# Reading a minibinder interface, swap by swap

The target is a bacterial HEPN domain-containing protein.

Target sequence: MRGNSQSAAIAREWIIKAENDLKNATHTLKMSRGCPTDTVCFHAQQCVEKYLKAFLVVRRIDFPKTHDIERLVSLLPENIWLRLSITEQRLLTTYAAVTRYPGEYDPIPLDEARLSVRLARRVRKEIRDILPKEILSPRRKY

Starting minibinder: MKEFSDKDLEEMLKSPRFQEAVKEGEKVKNPEELEELIKKLKKSGILTEFQLRIFKRVERAKFQ

The predicted pose of the binder on its target:
Amino acid sequence: MRGNSQSAAIAREWIIKAENDLKNATHTLKMSRGCPTDTVCFHAQQCVEKYLKAFLVVRRIDFPKTHDIERLVSLLPENIWLRLSITEQRLLTTYAAVTRYPGEYDPIPLDEARLSVRLARRVRKEIRDILPKEILSPRRKY
Amino acid sequence: MKEFSDKDLEEMLKSPRFQEAVKEGEKVKNPEELEELIKKLKKSGILTEFQLRIFKRVERAKFQ
Repeated sequence: MRGNSQSAAIAREWIIKAENDLKNATHTLKMSRGCPTDTVCFHAQQCVEKYLKAFLVVRRIDFPKTHDIERLVSLLPENIWLRLSITEQRLLTTYAAVTRYPGEYDPIPLDEARLSVRLARRVRKEIRDILPKEILSPRRKY
Repeated sequence: MKEFSDKDLEEMLKSPRFQEAVKEGEKVKNPEELEELIKKLKKSGILTEFQLRIFKRVERAKFQ
């Protein structure tokens, strides 16, 4: 029980951070001018990454420190099928670096930034549908 | 610009034209060959503007 309680607490922390990333991406998309689309896509990738990590923690599966979505998806149990194609996984992975290295990145149009957020919402929904309900409701306080 | 759905993205990825481009990208060994392939794909019009953009983004990342 203690191991499960510790894993649950860690998984909830990942989910909180993922939700904040989605809030940031969604709010940033509301900008009427000069939307920083690279920032939106970065937060969309972070939301996906953190939801994957939350699930792996719940399943007690170790994972490396990585932003590589394809790598994290490869760690999912064989019976878990995520509706996220290899191209979508690789696309999301490209967004992890968009805000770190100026000058080496093609601009991201607004339609692609909107798509990245929808992709994050798709993954969010699918993972939340398979997470234990107690993970999604952090009511336990000491 | 038309709003994209999750289904639209999936249909793009299932496109035989896009899958052929991905397979050709797997044969590319260096950035110079990739840029030649991108130029051919752009000139041919086989891919939509959106598909070409996604292809470029994913494939260029392999050499970064």

All structures and effects on binding described here come from a prediction model, not from laboratory measurement.

## The binder's fourth helix

Round 1. True or false: the V58L variant is predicted to bind less tightly than the reference, the best design so far, which for now is the starting one.

Result: True, it is predicted to bind less tightly. In the binder's fourth helix, Val58 rests against the target's Arg90 and Leu91. Leucine keeps both contacts, but the neighbouring Arg57 loses touch with target Leu91, so the longer side chain may crowd this spot.

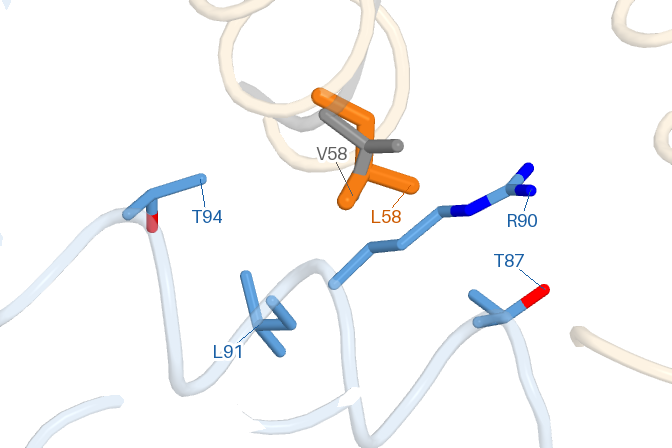
V58L beside target Thr87, Arg90, Leu91 and Thr94, with the old side chain gray, the new one orange and target residues blue. Throughout, dashed lines are the polar contacts of just the one model drawn; only those that persist from model to model count as bonds in the text.

Round 2. Is the E10R/R57L variant a stronger binder in the model?

Result: No, it is predicted to be far weaker. Glu10, in the binder's first helix, had a salt bridge to target Arg83. Binder Arg57 lay against the target's Leu91 and Tyr95, hydrogen-bonded to the backbone of Asp106 and Pro107, and paired with Glu112. The variant cannot be placed reliably, and either lost charge pair could be responsible.

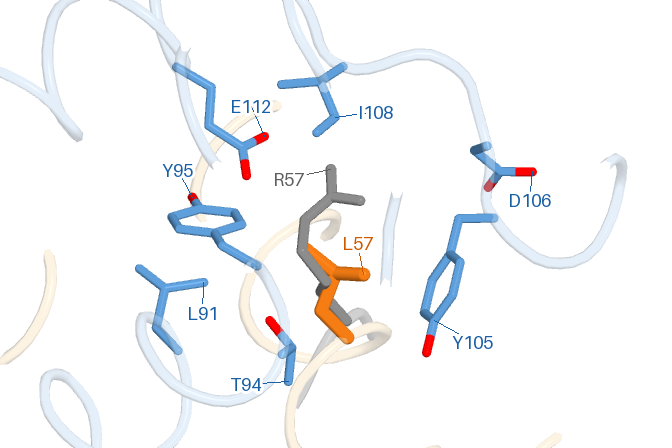
R57L among target Leu91, Tyr95, Asp106 and Glu112.

Round 3. Does R57M/V58T strengthen or weaken the modelled complex?

Result: It weakens it greatly, leaving no dependable pose. Methionine lacks the charge and hydrogen-bond donors of binder Arg57, while threonine brings a hydroxyl to where Val58 met target Leu91. Both are plausible costs, but this round cannot separate them.

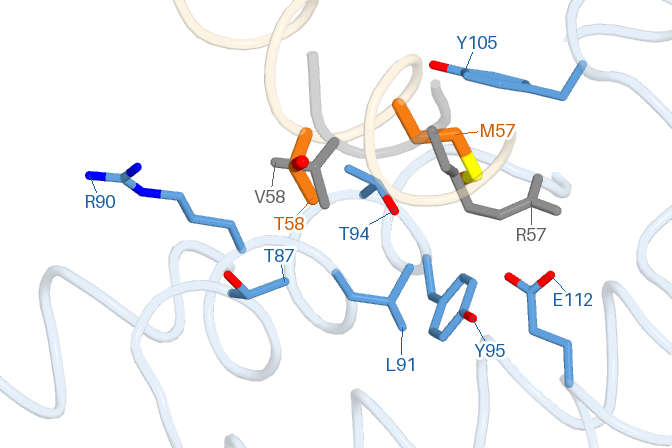
R57M/V58T near target Arg90, Leu91, Tyr95 and Glu112.

Round 4. Does A61F outperform the reference in predicted binding?

Result: Yes, it outperforms, and becomes the new reference. Ala61, in the binder's fourth helix, only grazes target Thr94. Phenylalanine spreads across Thr93, Thr94 and Ala97 on that target helix, probably burying surface that alanine leaves open. Far away, binder Glu3 also gains a salt bridge to target Arg114.

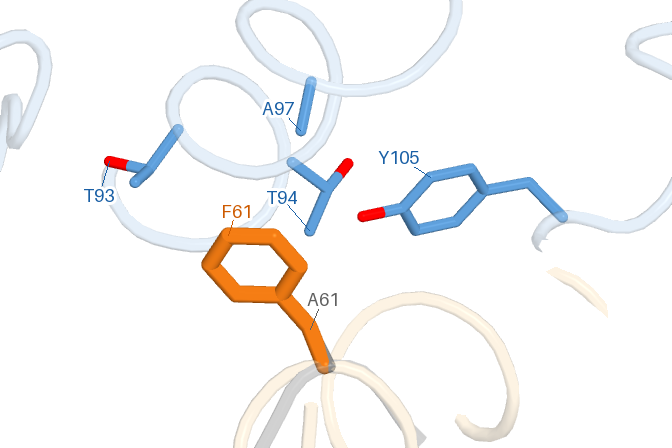
A61F with target Thr93, Thr94, Ala97 and Tyr105.

Round 5. Would R57V disrupt binding in the model?

Result: Yes, predicted binding is severely disrupted. Binder Arg57 touches the target's Leu91 and Thr94, hydrogen-bonds to the Asp106 backbone and pairs with Glu112. Valine keeps only Thr94, and binder Arg53 loses its salt bridge to target Asp111. This single swap suggests that arginine's reach and charged tip matter in their own right.

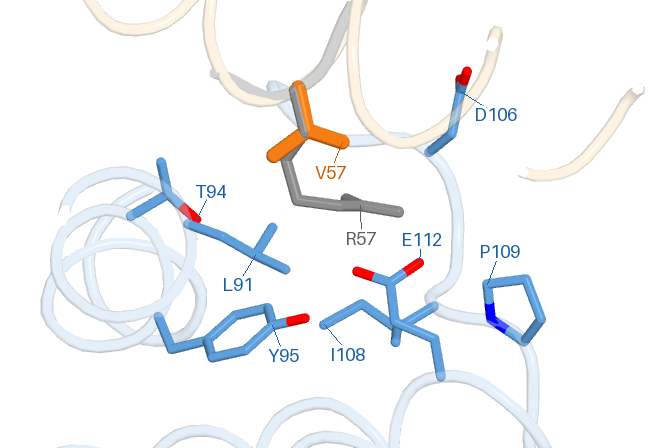
R57V among target Leu91, Thr94, Asp106 and Glu112.

Round 6. Should I54H be avoided, going by the predictions?

Result: Yes, predicted binding drops sharply. Ile54, one turn before Arg57 in the binder, sits against target Leu91 and Glu112. Histidine's flat, polar ring may be a poor substitute for a branched hydrocarbon here, though the variant gives no trustworthy pose in which to check.

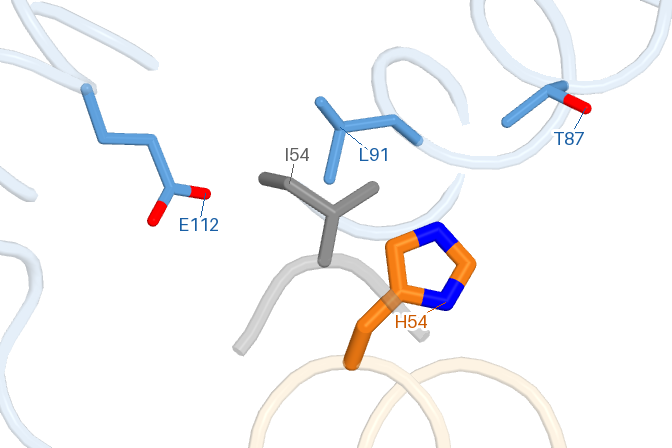
I54H beside target Thr87, Leu91 and Glu112.

Round 7. True or false: the R57S variant is predicted to bind less tightly than the reference.

Result: True, predicted binding is weaker. Serine merely brushes the target's Leu91 and Thr94, and appears too short to replace arginine's bonds to Asp106 and Glu112. The contacts do not explain why it costs less than valine.

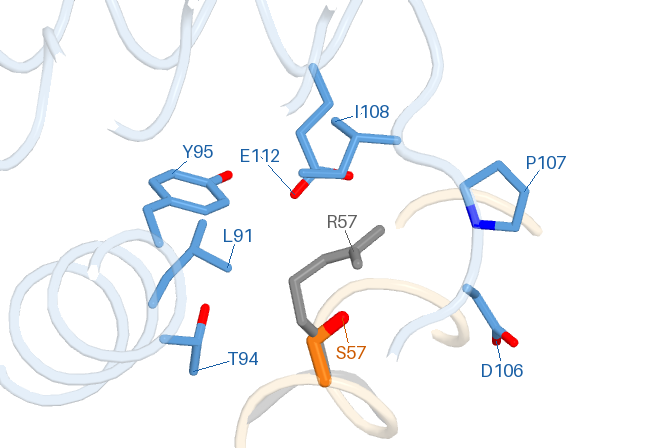
R57S among target Leu91, Thr94, Asp106 and Glu112.

Round 8. Is the R60W/F61S variant a stronger binder in the model?

Result: No, it is predicted to be much weaker. At binder position 60, tryptophan trades a salt bridge with target Asp106 for contact with Tyr101 and Glu104. At 61, serine gives up the ring's packing and hardly reaches target Thr94. The binder also shifts, so the loss cannot be pinned on either swap.

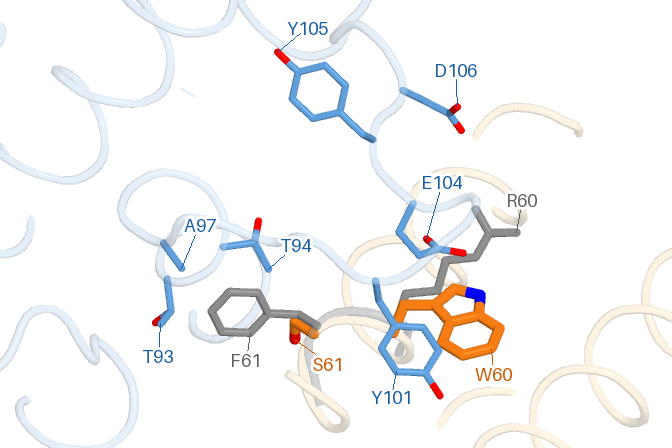
R60W/F61S with target Thr94, Ala97, Tyr101, Glu104 and Asp106.

## Charged contacts and the packing between them

Round 9. Does E10W strengthen or weaken the modelled complex?

Result: It weakens it. In the reference, binder Glu10 forms salt bridges with the target's Arg83 and Arg122. Tryptophan lies against target Glu88 and Arg122 but can form neither bridge, and binder Asp6 moves from target Arg122 to Arg118. This arginine-rich patch seems to prefer an acid to bulk at position 10.

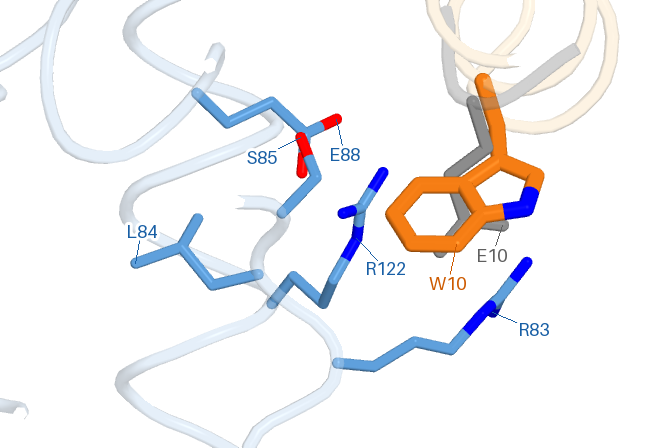
E10W near target Arg83, Glu88 and Arg122.

Round 10. Does K62D outperform the reference in predicted binding?

Result: No, it underperforms. Lys62, near the binder's C-terminus, sits close to the like charge of target Arg90, so an acid might seem a natural fit. Yet aspartate scarcely reaches Arg90 and makes no salt bridge, while binder Met1 loses contact with target Asp111. These small changes do not clearly account for the decline.

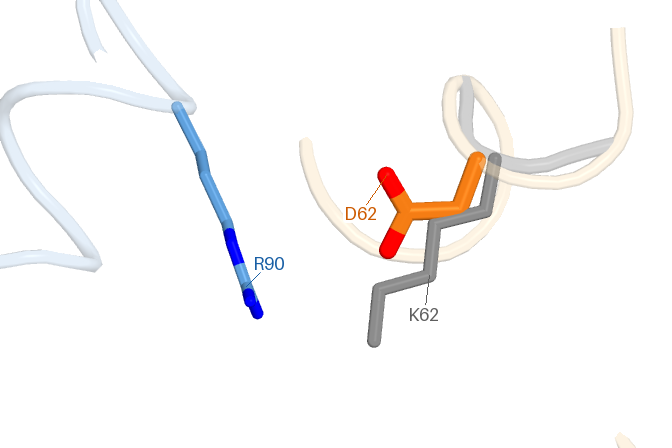
K62D beside target Arg90.

Round 11. Would F61Y disrupt binding in the model?

Result: No, predicted binding looks undisturbed, and the reference keeps phenylalanine. Tyrosine still covers the target's Thr93 and Thr94, although it loses Ala97. The ring that both residues share is probably what counts, with no evident benefit from the hydroxyl.

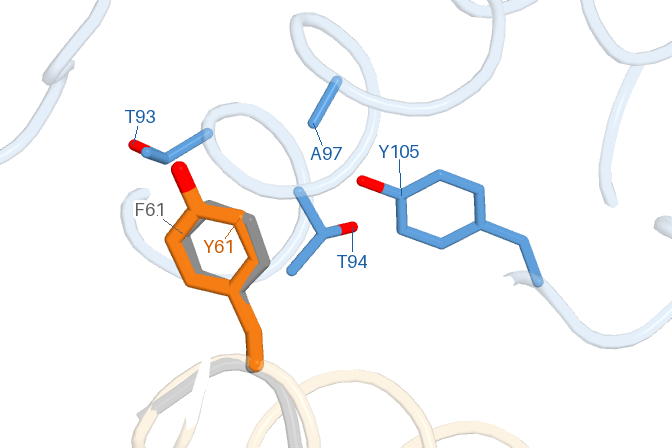
F61Y with target Thr93, Thr94, Ala97 and Tyr105.

Round 12. Should I54M be avoided, going by the predictions?

Result: Yes, predicted binding drops, though less than with histidine. Methionine touches the same target residues as isoleucine, Leu91 and Glu112, so the local contacts offer no explanation. Taken together, the two swaps suggest that isoleucine's compact, branched shape matters as well as its hydrophobicity.

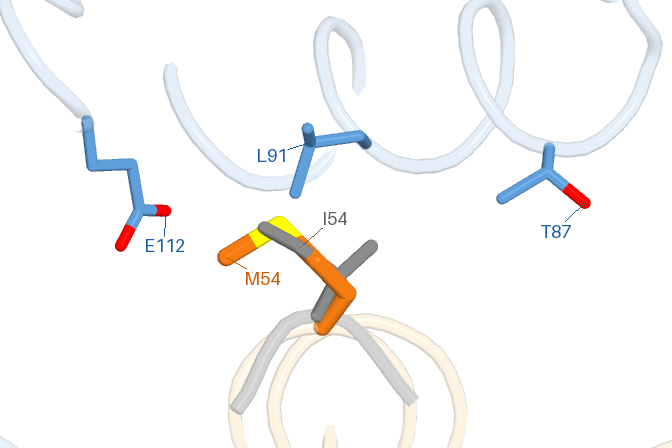
I54M beside target Thr87, Leu91 and Glu112.

Round 13. True or false: the E3W/V58W variant is predicted to bind less tightly than the reference.

Result: True, and by a wide margin, with no reliable pose. Glu3, in the binder's opening loop, had salt bridges to target Arg114 and Arg118, while Val58 fitted against target Arg90 and Leu91. Tryptophan may be too large where even leucine fared poorly, but the lost charge could also contribute.

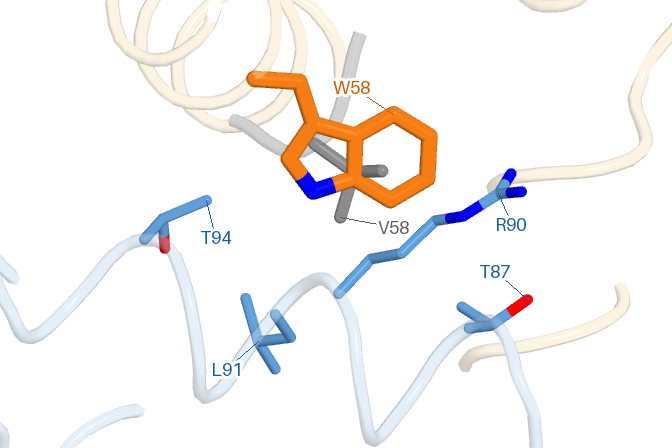
V58W near target Thr87, Arg90, Leu91 and Thr94.

## The binder's N-terminal region and the target's 104–109 loop

Round 14. Is the E3M variant a stronger binder in the model?

Result: No, it is predicted to bind about as well, and the reference stands. Methionine makes no lasting contact with the target, so Glu3's bridges to target Arg114 and Arg118 appear dispensable. That points toward V58W as the likelier problem in round 13, although neither tryptophan is tested alone.

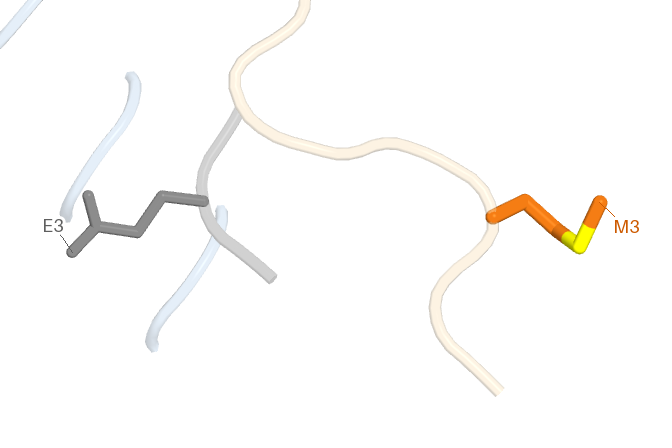
E3M, with the old binder laid onto the new pose and no target residue close enough to draw.

Round 15. Does K7E strengthen or weaken the modelled complex?

Result: It strengthens it, and joins A61F in the reference. Lys7, in the binder's first helix, only skims target Arg83, whereas glutamate forms a salt bridge with Arg118. Binder Asp6 and Glu10 gain bridges to target Arg114 and Arg118 respectively, as Glu3 lets go of Arg114. A more acidic helix probably complements this positive surface better.

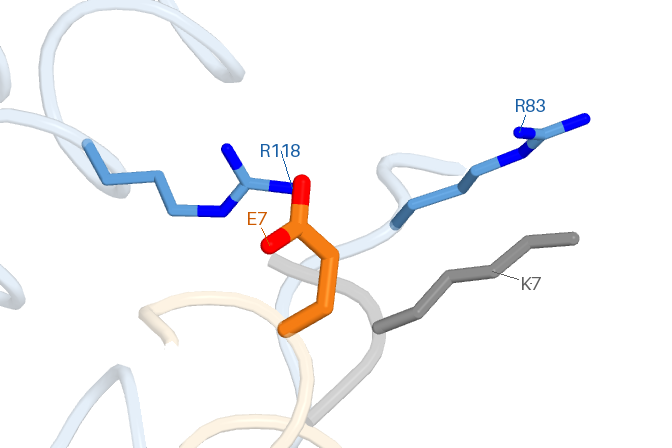
K7E with target Arg83 and Arg118.

Round 16. Does R57Q outperform the reference in predicted binding?

Result: No, it underperforms. Glutamine stays against the target's Leu91 and Thr94 and hydrogen-bonds to Thr94, but has no charge to pair with Glu112. The binder shifts, and its Asp6 and Glu7 lose their bridges to target Arg114 and Arg118. A neutral hydrogen bond seems an insufficient replacement for arginine's salt bridge.

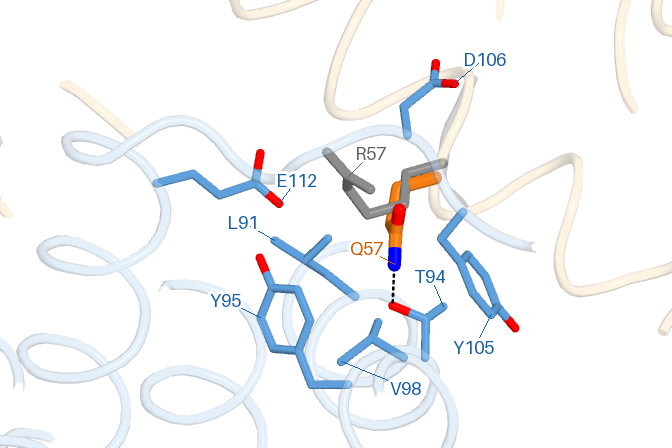
R57Q among target Leu91, Thr94, Asp106 and Glu112.

Round 17. Would L9N/K14Y disrupt binding in the model?

Result: No, it enhances predicted binding, and both swaps enter the reference. In the binder's first helix, Leu9 rested on target Asp111, which asparagine only brushes. Lys14 had no steady partner, but tyrosine nestles against the target's Arg83, Ser85 and Glu88, hydrogen-bonding to Glu88, Arg122 and the Ser85 backbone. Binder Glu11 gains a bridge to target Arg83, while Glu7 loses its bridge to Arg118. Tyrosine's ring and hydroxyl make it the likelier contributor, but neither swap is tested alone.

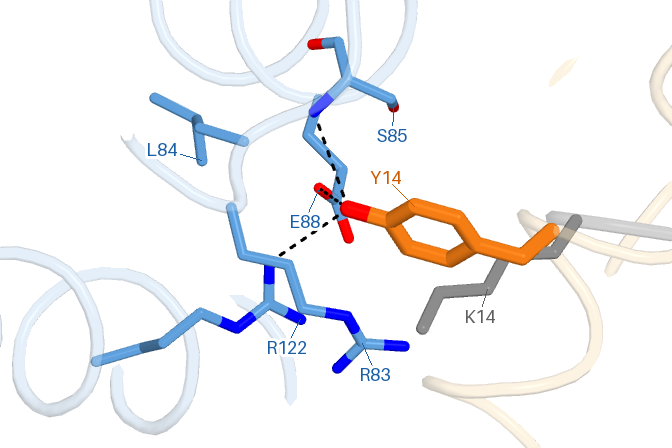
K14Y among target Arg83, Ser85, Glu88 and Arg122.

Round 18. Should Y14E/R57N be avoided, going by the predictions?

Result: Yes, predicted binding falls steeply. Glutamate at binder position 14 pairs with target Arg83, but gives up tyrosine's hydrogen bonds and sits near the like charge of Glu88. Asparagine at 57 barely reaches target Thr94 and Glu112, losing the salt bridge and the bonds to the loop backbone. Binder Glu11 and Arg60 also lose their bridges, and the blame cannot be divided between the two swaps.

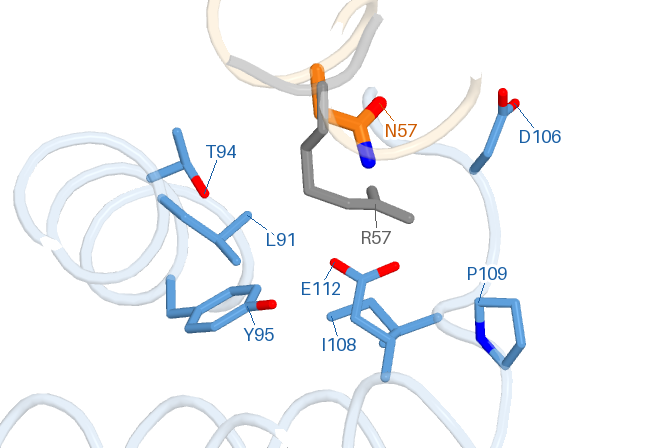
R57N among target Leu91, Thr94, Asp106 and Glu112.

## What this target wants from a binder

The best design is the reference from round 17, carrying K7E/L9N/K14Y/A61F. It is predicted to bind far better than the starting design, with a confidently modelled interface.

Final sequence: MKEFSDEDNEEMLYSPRFQEAVKEGEKVKNPEELEELIKKLKKSGILTEFQLRIFKRVERFKFQ

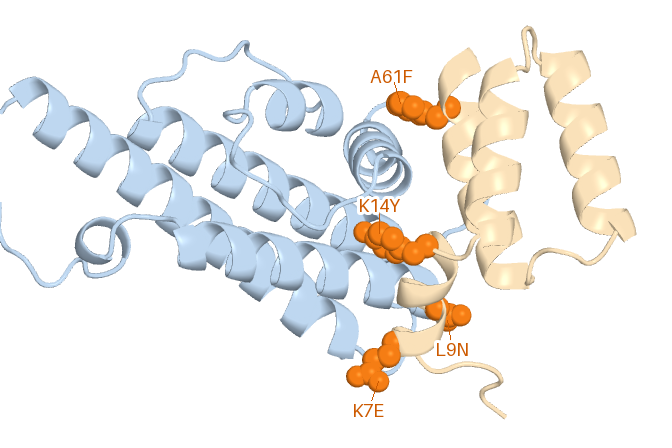
The whole final complex, with the target pale blue, the binder pale orange and the side chains that differ from the start as orange spheres.

On the binder's fourth helix, the predictions favor arginine at 57, which packs on target Leu91 while reaching Glu112 and the backbone of Asp106 and Pro107. Every variant without it fares worse. Binder Arg53 and Arg60 add salt bridges to the same acidic region, though neither is changed alone. Around target Leu91, compact, branched hydrophobic residues are favored, namely Ile54 and Val58. Position 61 does well with an aromatic ring over target Thr94, either phenylalanine or tyrosine.

On the first helix, the predictions favor acids facing the target's Arg83, Arg114, Arg118 and Arg122. Binder Asp6, Glu10 and Glu11 form the final salt bridges, and glutamate is preferred to lysine at 7 even though its own bridge does not persist. Tyr14 adds packing and hydrogen bonds around target Ser85 and Glu88, with the caveat that its benefit is seen only alongside Asn9. Position 3 can do without its charge.

The predictions argue against replacing Arg57, reshaping Ile54, enlarging Val58 or trading Glu10's charge for bulk. They also disfavor aspartate at 62, where reversing a like charge yields no salt bridge and weaker predicted binding.